The surface of the target that the binder covers is a patch of strands with small, greasy side chains (V7, I9, V11, A68, L70 and I76), ringed by charge. D5, E10, D22, D24 and D67 are acidic; R28 is basic. The target is a DUF971 family protein from Ilumatobacter, and the binder is a nanobody. Residues are numbered sequentially along each chain shown, not by an antibody scheme.

Target sequence: MSAGDVVGIEVERDSHMAVTFDDDVTVRYGVGELRLACPCATCVGRRNAGESVSPAVERGELVSITDAALAGAFGINLDWSDGHRTGIYAWTYLREAFDTGRLGTAA
Starting binder sequence: QVQLVESGGGLVQAGGSLRLSCAASGFISSNGIMAWYRQAPGKEREWVAAIRLGSGITRYADSVKGRFTISRDNAKNTVYLQMNSLKPEDTAVYYCNVFNNDYGGLAEGYWGQGTQVTVSA

Here is the predicted structure of the unmutated complex.
């Protein structure tokens, strides 16, 4: 089982979220990549349909994290400056994305 | 809303000990994370240690394992960092951070003002 719990969260709202997992690995997730990888049903549906999840991010425009709250023990809910607020990012989702090279960089 | 106050920093010789405190005012969920970070001059802030408030599980950065202990006072809304066998490279401002389950709070969680730790050779 990959590490599934988180012991540190550092949000730089205009830049990244850094997550420290319970195996002491810290990953930085850029705000743009996080917004495009939003796991909510709406964003999944758009990606599956070949539609843009966030045209502004795809044009290189800044998106910011405007609020963040723990979702139970298993993840974090992020609100975005574009008004999107339905994404709950499970820690396992974030870790698997890092482990497979899809999201995040080692800090 | 949560406010955090760190205390216990100071000047100490290498090999010495200090105990930092992080006193929280306000409600912190049983699922909350309280963590210590530090920032040396000219460096990025780095994670040091954390405790999950519900389970009491603790974790440490490799650089401090065996030397630092994070603990909490169940009767108080306070977390401690016991720092033993201090080295000059532990010199930094130490910050307490809390991530909570309250919505409409700060995107960055709650941070204290920091407390300076200086370890002389």

In the starting model, the binder's I33, W47, A50 and F99 cover the greasy strands. Around them, the binder's R52 pairs with the target's D5, R45 with E10, K65 with D24, and E44 with R28. Each effect reported below rests on an interface score from a structure prediction model; the structures are computed too, and nothing has been measured. The reference is the best design so far, beginning with the starting binder.

What happens to mutant F99H/G105D, with both mutations in the CDR3 loop?

Prediction: it ranks far worse, and the reference stays. In the reference, F99 lies against the target's I9, A68 and I76, while G105 only just reaches D67. The mutant's pose is too uncertain to read new contacts from. Perhaps a more polar ring suits the greasy strands poorly, or a second acid suits D67 poorly; the pair cannot be separated.

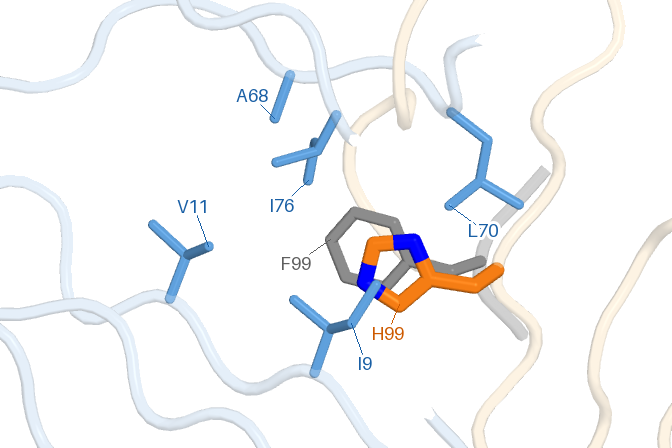
F99H laid onto the earlier design's pose, with the old side chain gray, the new one orange, and the target's I9, V11, A68, L70 and I76 blue. Only one of the repeated predictions is pictured each time, with dashes for its possible hydrogen bonds; only those that persist from model to model count as bonds in the text.

How does the A107M mutant fare, with a longer side chain near the end of CDR3?

Prediction: predicted binding is weaker, so the mutation is dropped. A107 is a small residue resting against the target's I65 and D67. M107 has no reliable modelled position, but its extra bulk may be hard to fit in a place that A fills.

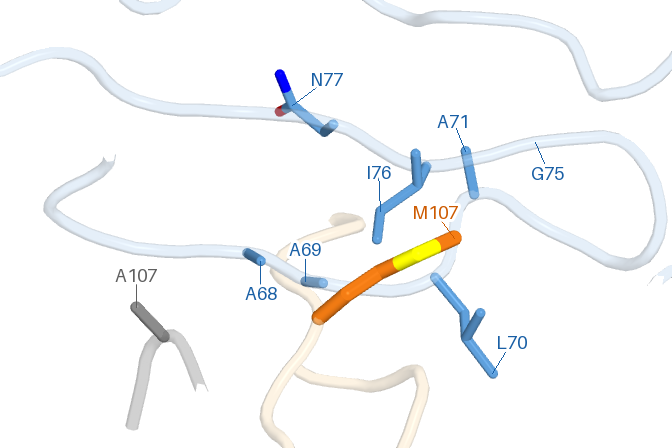
A107M laid onto the earlier design's pose, near the target's A68, A69, L70, A71, G75, I76 and N77.

In CDR1, what does mutation N31S do?

Prediction: the predicted effect is close to nil, and the reference is unchanged. N31 makes only marginal contact with the target's L70 and G72, and S31 makes none that lasts. One small polar residue replaces another, probably with little to lose in this model.

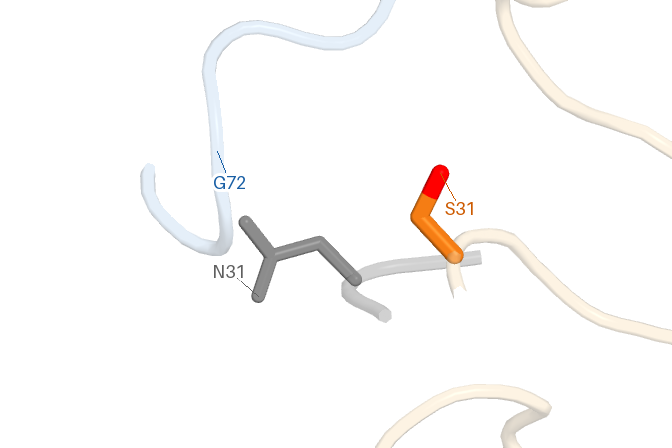
N31S, with the target's G72.

Is the charge of D102, in CDR3, dispensable in the D102S mutant?

Prediction: the mutant is expected to be a weaker binder, and D102 is kept. Yet D102 hardly meets the target, coming near A69 only, and S102 cannot be placed with confidence. The contacts do not explain this result.

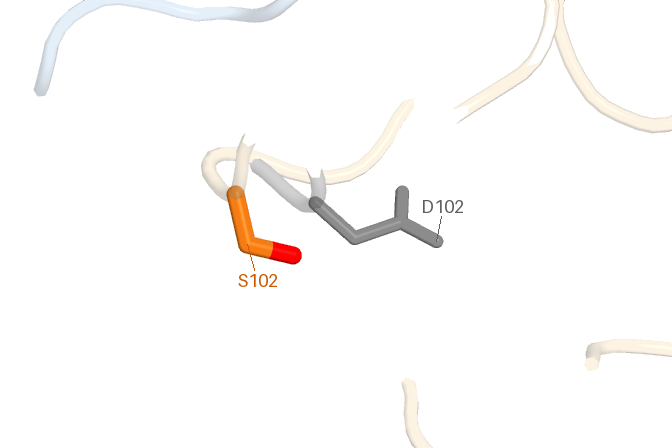
D102S, with no target residue close enough to be drawn.

What follows from L106H, which puts a polar ring in place of a greasy chain in CDR3?

Prediction: the modelled interaction gets stronger, and the reference now carries H106. L106 only grazes the target's D67 and A68, whereas H106 lies against D67 and hydrogen-bonds to it. A likely reason is that H can both pack and hydrogen-bond beside an acid, while L can only pack. Other contacts shift too: R59 gains a salt bridge with D22, but R52 loses its own with D5.

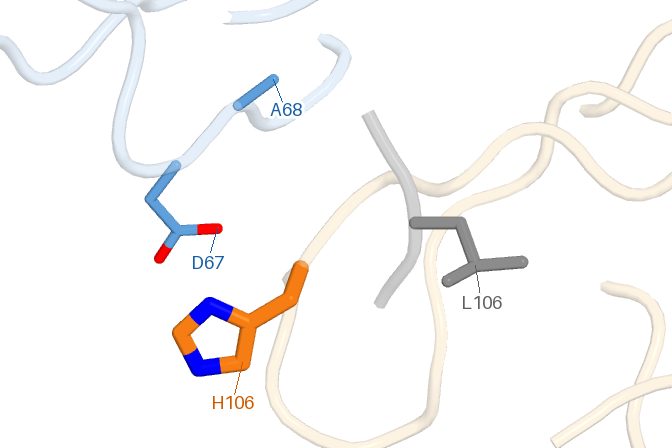
L106H, the old binder laid onto the new pose, with the target's D67 and A68.

Next comes I57V/G105L, one mutation in CDR2 and one in CDR3. How does this mutant rank?

Prediction: far worse than the reference, which stays as it is. I57 sits at the edge of the target's D5, and G105 at the edge of A68 and A69. Neither new side chain has a trustworthy position. I57V is a small change, so the bulk added at G105 may matter more, but the two are not tested apart.

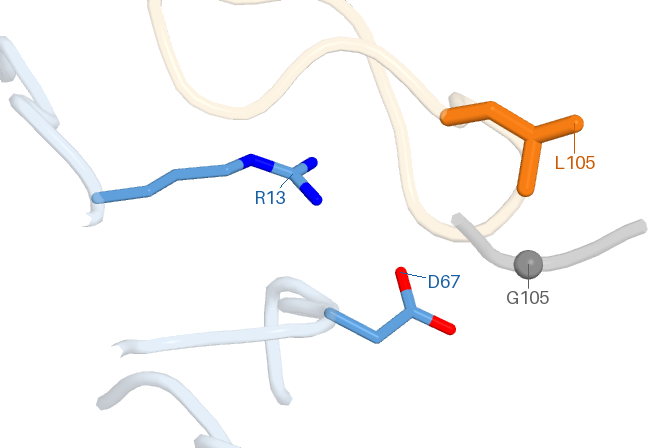
G105L laid onto the earlier design's pose, with the target's R13 and D67.

What does R52K/Y103E do, trading one basic residue for another in CDR2 and a ring for an acid in CDR3?

Prediction: the mutant is expected to be a stronger binder, and both mutations join the reference. R52 packs against the target's D5 and hydrogen-bonds to the backbone of V6; K52 gives up that bond but forms a salt bridge with D5. Position 103 has no steady contact before or after. Opposite charges at K52 and D5 offer a plausible reason, though Y103E may contribute and the gain belongs to the pair.

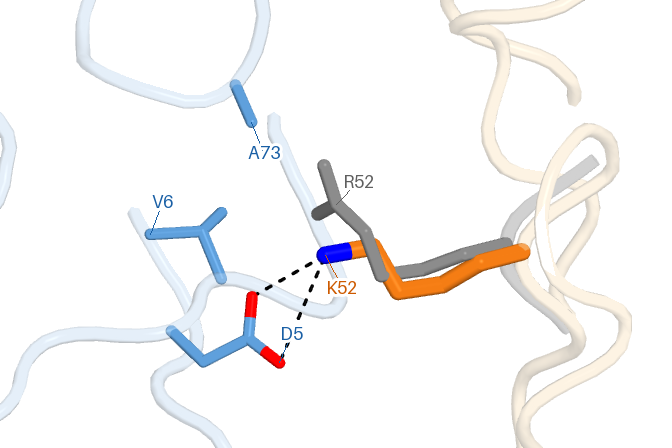
R52K, with the target's D5, V6 and A73.

Can a greasy side chain stand in for N101, in CDR3, as in mutant N101I?

Prediction: it ranks far worse, and N101 stays. The N101 side chain hydrogen-bonds to the backbone of the target's L70 and also packs on that residue. I101 has no dependable pose, but its side chain cannot hydrogen-bond, which probably costs the mutant that link.

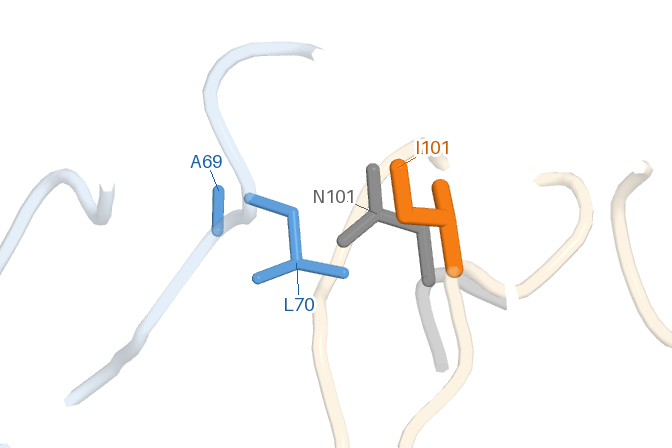
N101I, with the target's A69 and L70.

And the reverse kind of swap, I33N in CDR1?

Prediction: predicted binding is much weaker, and I33 is retained. I33 rests against the target's V6 and V7, a greasy pair. Where N33 would settle is unclear, but a polar amide is likely to be a poor match for those valines.

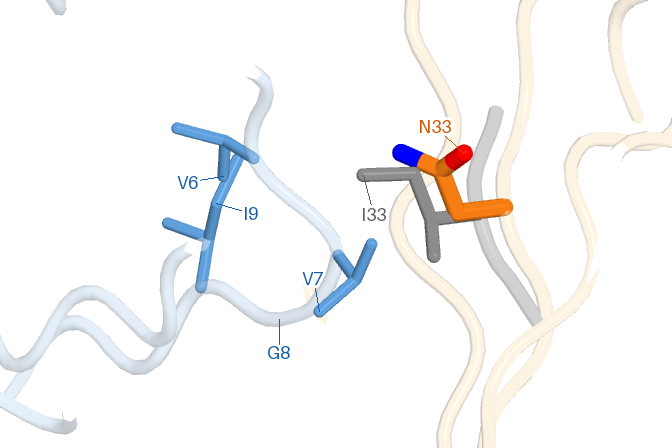
I33N laid onto the earlier design's pose, with the target's V6, V7, G8 and I9.

What if the side chain at position 106 is removed altogether, as in H106G?

Prediction: the predicted effect is negative, and H106 remains in the reference. The hydrogen bond and packing on D67 give way to glancing contact with the target's T66, D67 and A68. Y37 gains a hydrogen bond to the backbone of I9, but N101 loses its bond to the backbone of L70. G has no side chain with which to engage D67, which probably accounts for at least part of the loss.

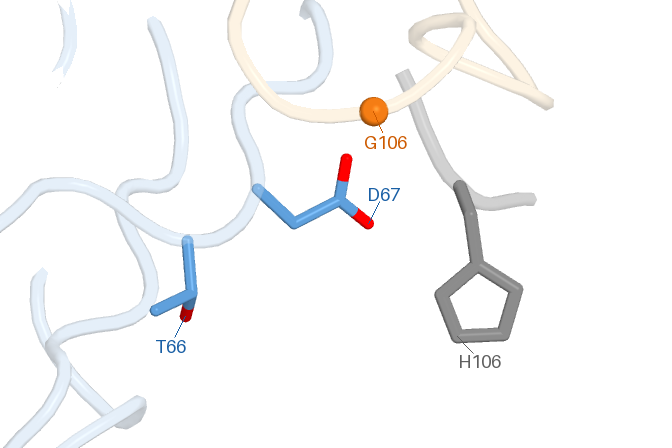
H106G, the old binder laid onto the new pose, with the target's T66 and D67.

How does N100S, a smaller polar residue in CDR3, change the ranking?

Prediction: the mutant ranks better, and S100 enters the reference. Position 100 itself says little, since N and S alike only skim the target's L70. The visible change is in CDR1, where N31 now packs on G72 and hydrogen-bonds to its backbone. That may be part of the gain, but the contacts do not show how position 100 brings it about.

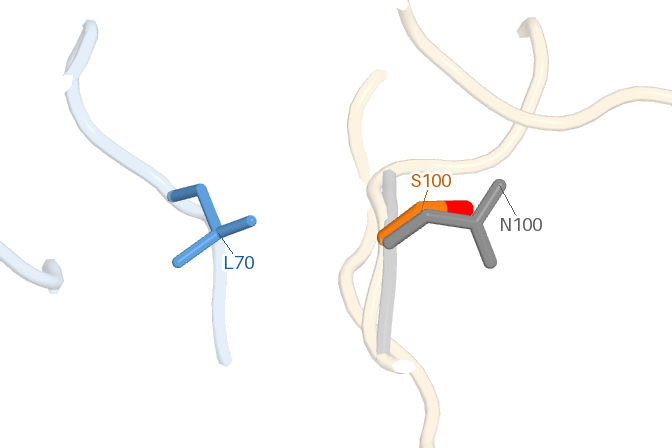
N100S, with the target's L70.

Does F99L, greasy but not aromatic, serve in place of F99?

Prediction: the modelled interaction gets far weaker, and F99 is kept. F99 touches the target's I9, V11, L70 and I76; L99 keeps only I9 and L70. Contacts also disappear elsewhere, among them I33 against V6 and I9, and the salt bridge between E44 and R28. The smaller side chain probably fills less of the space between the strands.

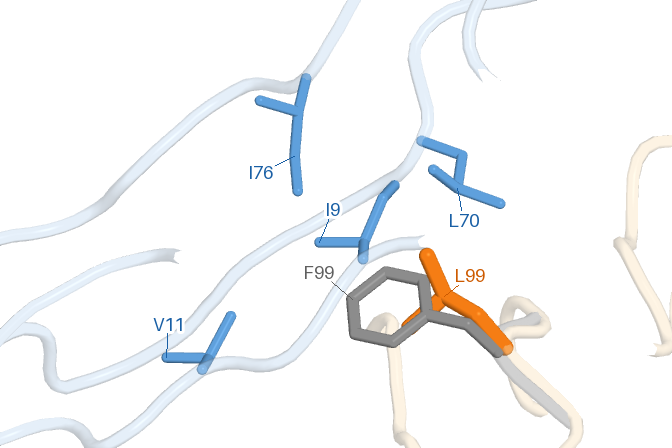
F99L, with the target's I9, V11, L70 and I76.

H106G returns, now in the reference that carries S100. What is its effect here?

Prediction: strongly negative, a larger drop than in the earlier background, so H106 stays. The hydrogen bond and packing on the target's D67 are lost again, leaving G106 just brushing D67 and A68. The same inference holds: without a side chain, this position has little to offer the acid.

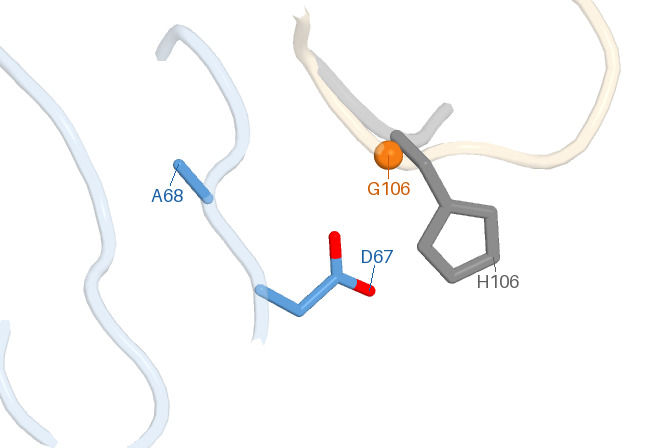
H106G, with the target's D67 and A68.

What does an added negative charge do at position 104 of CDR3, in mutant G104D?

Prediction: it ranks level with the reference, which is left as it is. Neither G104 nor D104 makes steady contact with the target, so the new charge probably has little there to act on.

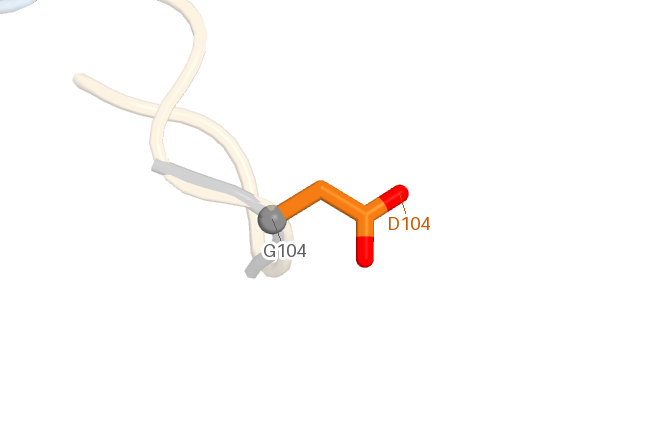
G104D, with no target residue close enough to be drawn.

N97Y places a large ring in CDR3, near the target's I9. Where does this mutant rank?

Prediction: far worse, and N97 is retained, although the mutation adds contacts. N97 scarcely meets I9, while Y97 packs on I9 and E10 and hydrogen-bonds to the backbone of I9. Meanwhile W47 loses its hydrogen bond to the backbone of V7. The larger ring may disturb its surroundings more than its own contacts repay.

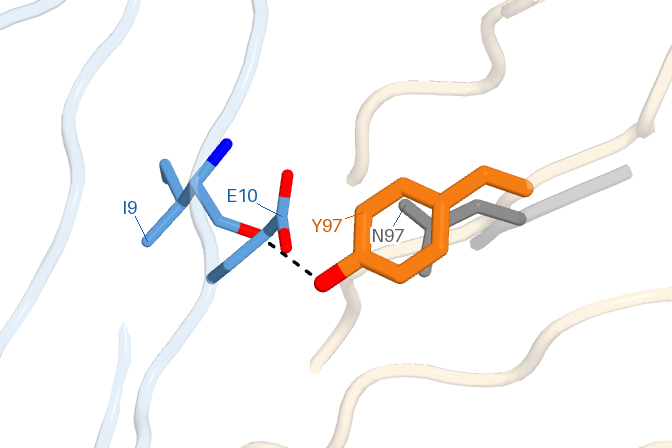
N97Y, with the target's I9 and E10.

Would a full positive charge suit position 106, as in H106R?

Prediction: the mutant is expected to be a weaker binder, and H106 holds its place. R106 still packs on the target's D67 and forms a salt bridge with it, but N31 no longer packs on G72. Pairing with the acid is evidently not enough in this model; the longer, more flexible R may simply fit less well than the compact ring of H.

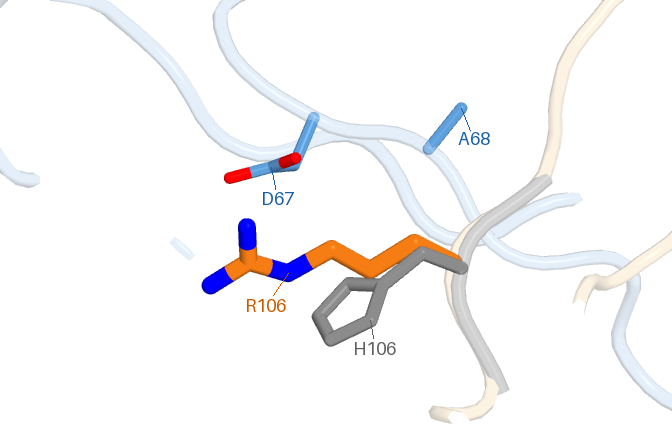
H106R, with the target's D67 and A68.

Finally, what becomes of N31D/F99I, one mutation in CDR1 and one in CDR3?

Prediction: predicted binding is far weaker, and the reference stands. D31 loses the packing on the target's G72 and the hydrogen bond to its backbone, while I99 keeps only I9 of the four residues that F99 touches. I33 also comes away from I9, and E44 from R28. Lost bulk at position 99 is a likely cause, as F99L alone also does badly, but the share due to N31D is unknown.

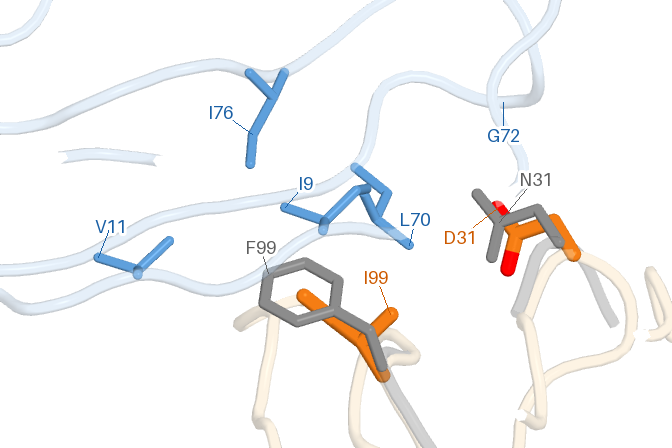
N31D/F99I, with the target's I9, V11, L70, G72 and I76.

The best design therefore carries L106H, R52K, Y103E and N100S. It ranks far better than the starting binder, though its modelled interface is only moderately confident.

Final binder sequence: QVQLVESGGGLVQAGGSLRLSCAASGFISSNGIMAWYRQAPGKEREWVAAIKLGSGITRYADSVKGRFTISRDNAKNTVYLQMNSLKPEDTAVYYCNVFSNDEGGHAEGYWGQGTQVTVSA

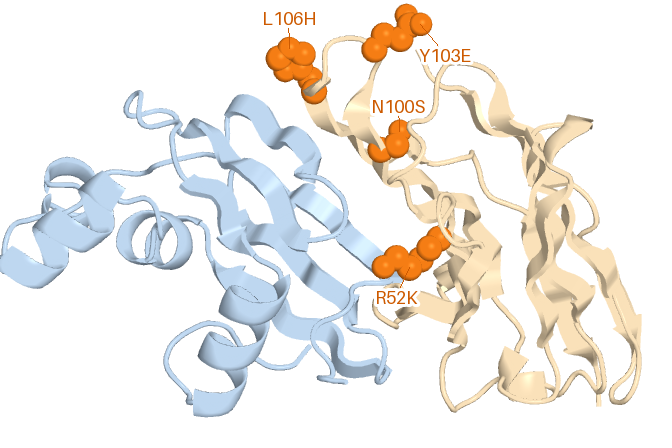
The whole final complex, target pale blue and binder pale orange, with the side chains that differ from the start as orange spheres.

What does this target want from a binder? The predictions favor a large aromatic side chain at position 99, set among I9, V11, L70 and I76: L alone does far worse, and H and I do too, though each of those came with a second mutation. They favor a greasy residue at position 33, against V6, V7 and I9, and N at position 101, bonded to the backbone of L70.

Around that core, side chains should answer the target's charges. H at position 106 suits D67 better than L, G or R, so fit counts as well as charge. K at position 52 pairs with D5, but its benefit is not separated from that of Y103E. R45 with E10, E44 with R28, and E108 with R13 also pair opposite charges in the final model, though none of these positions is tested. N31 appears useful once it reaches G72; N31S costs nothing in the starting model, where that contact is marginal.

The predictions advise against polar side chains facing the valines, and against extra bulk at positions 97 and 107. Position 105 calls for caution, since both mutants that change its G rank far worse, each with a partner mutation. D102 is best left alone, for reasons the contacts do not show. Nor is a new contact a gain in itself: N97Y and H106R both make good ones and still rank worse.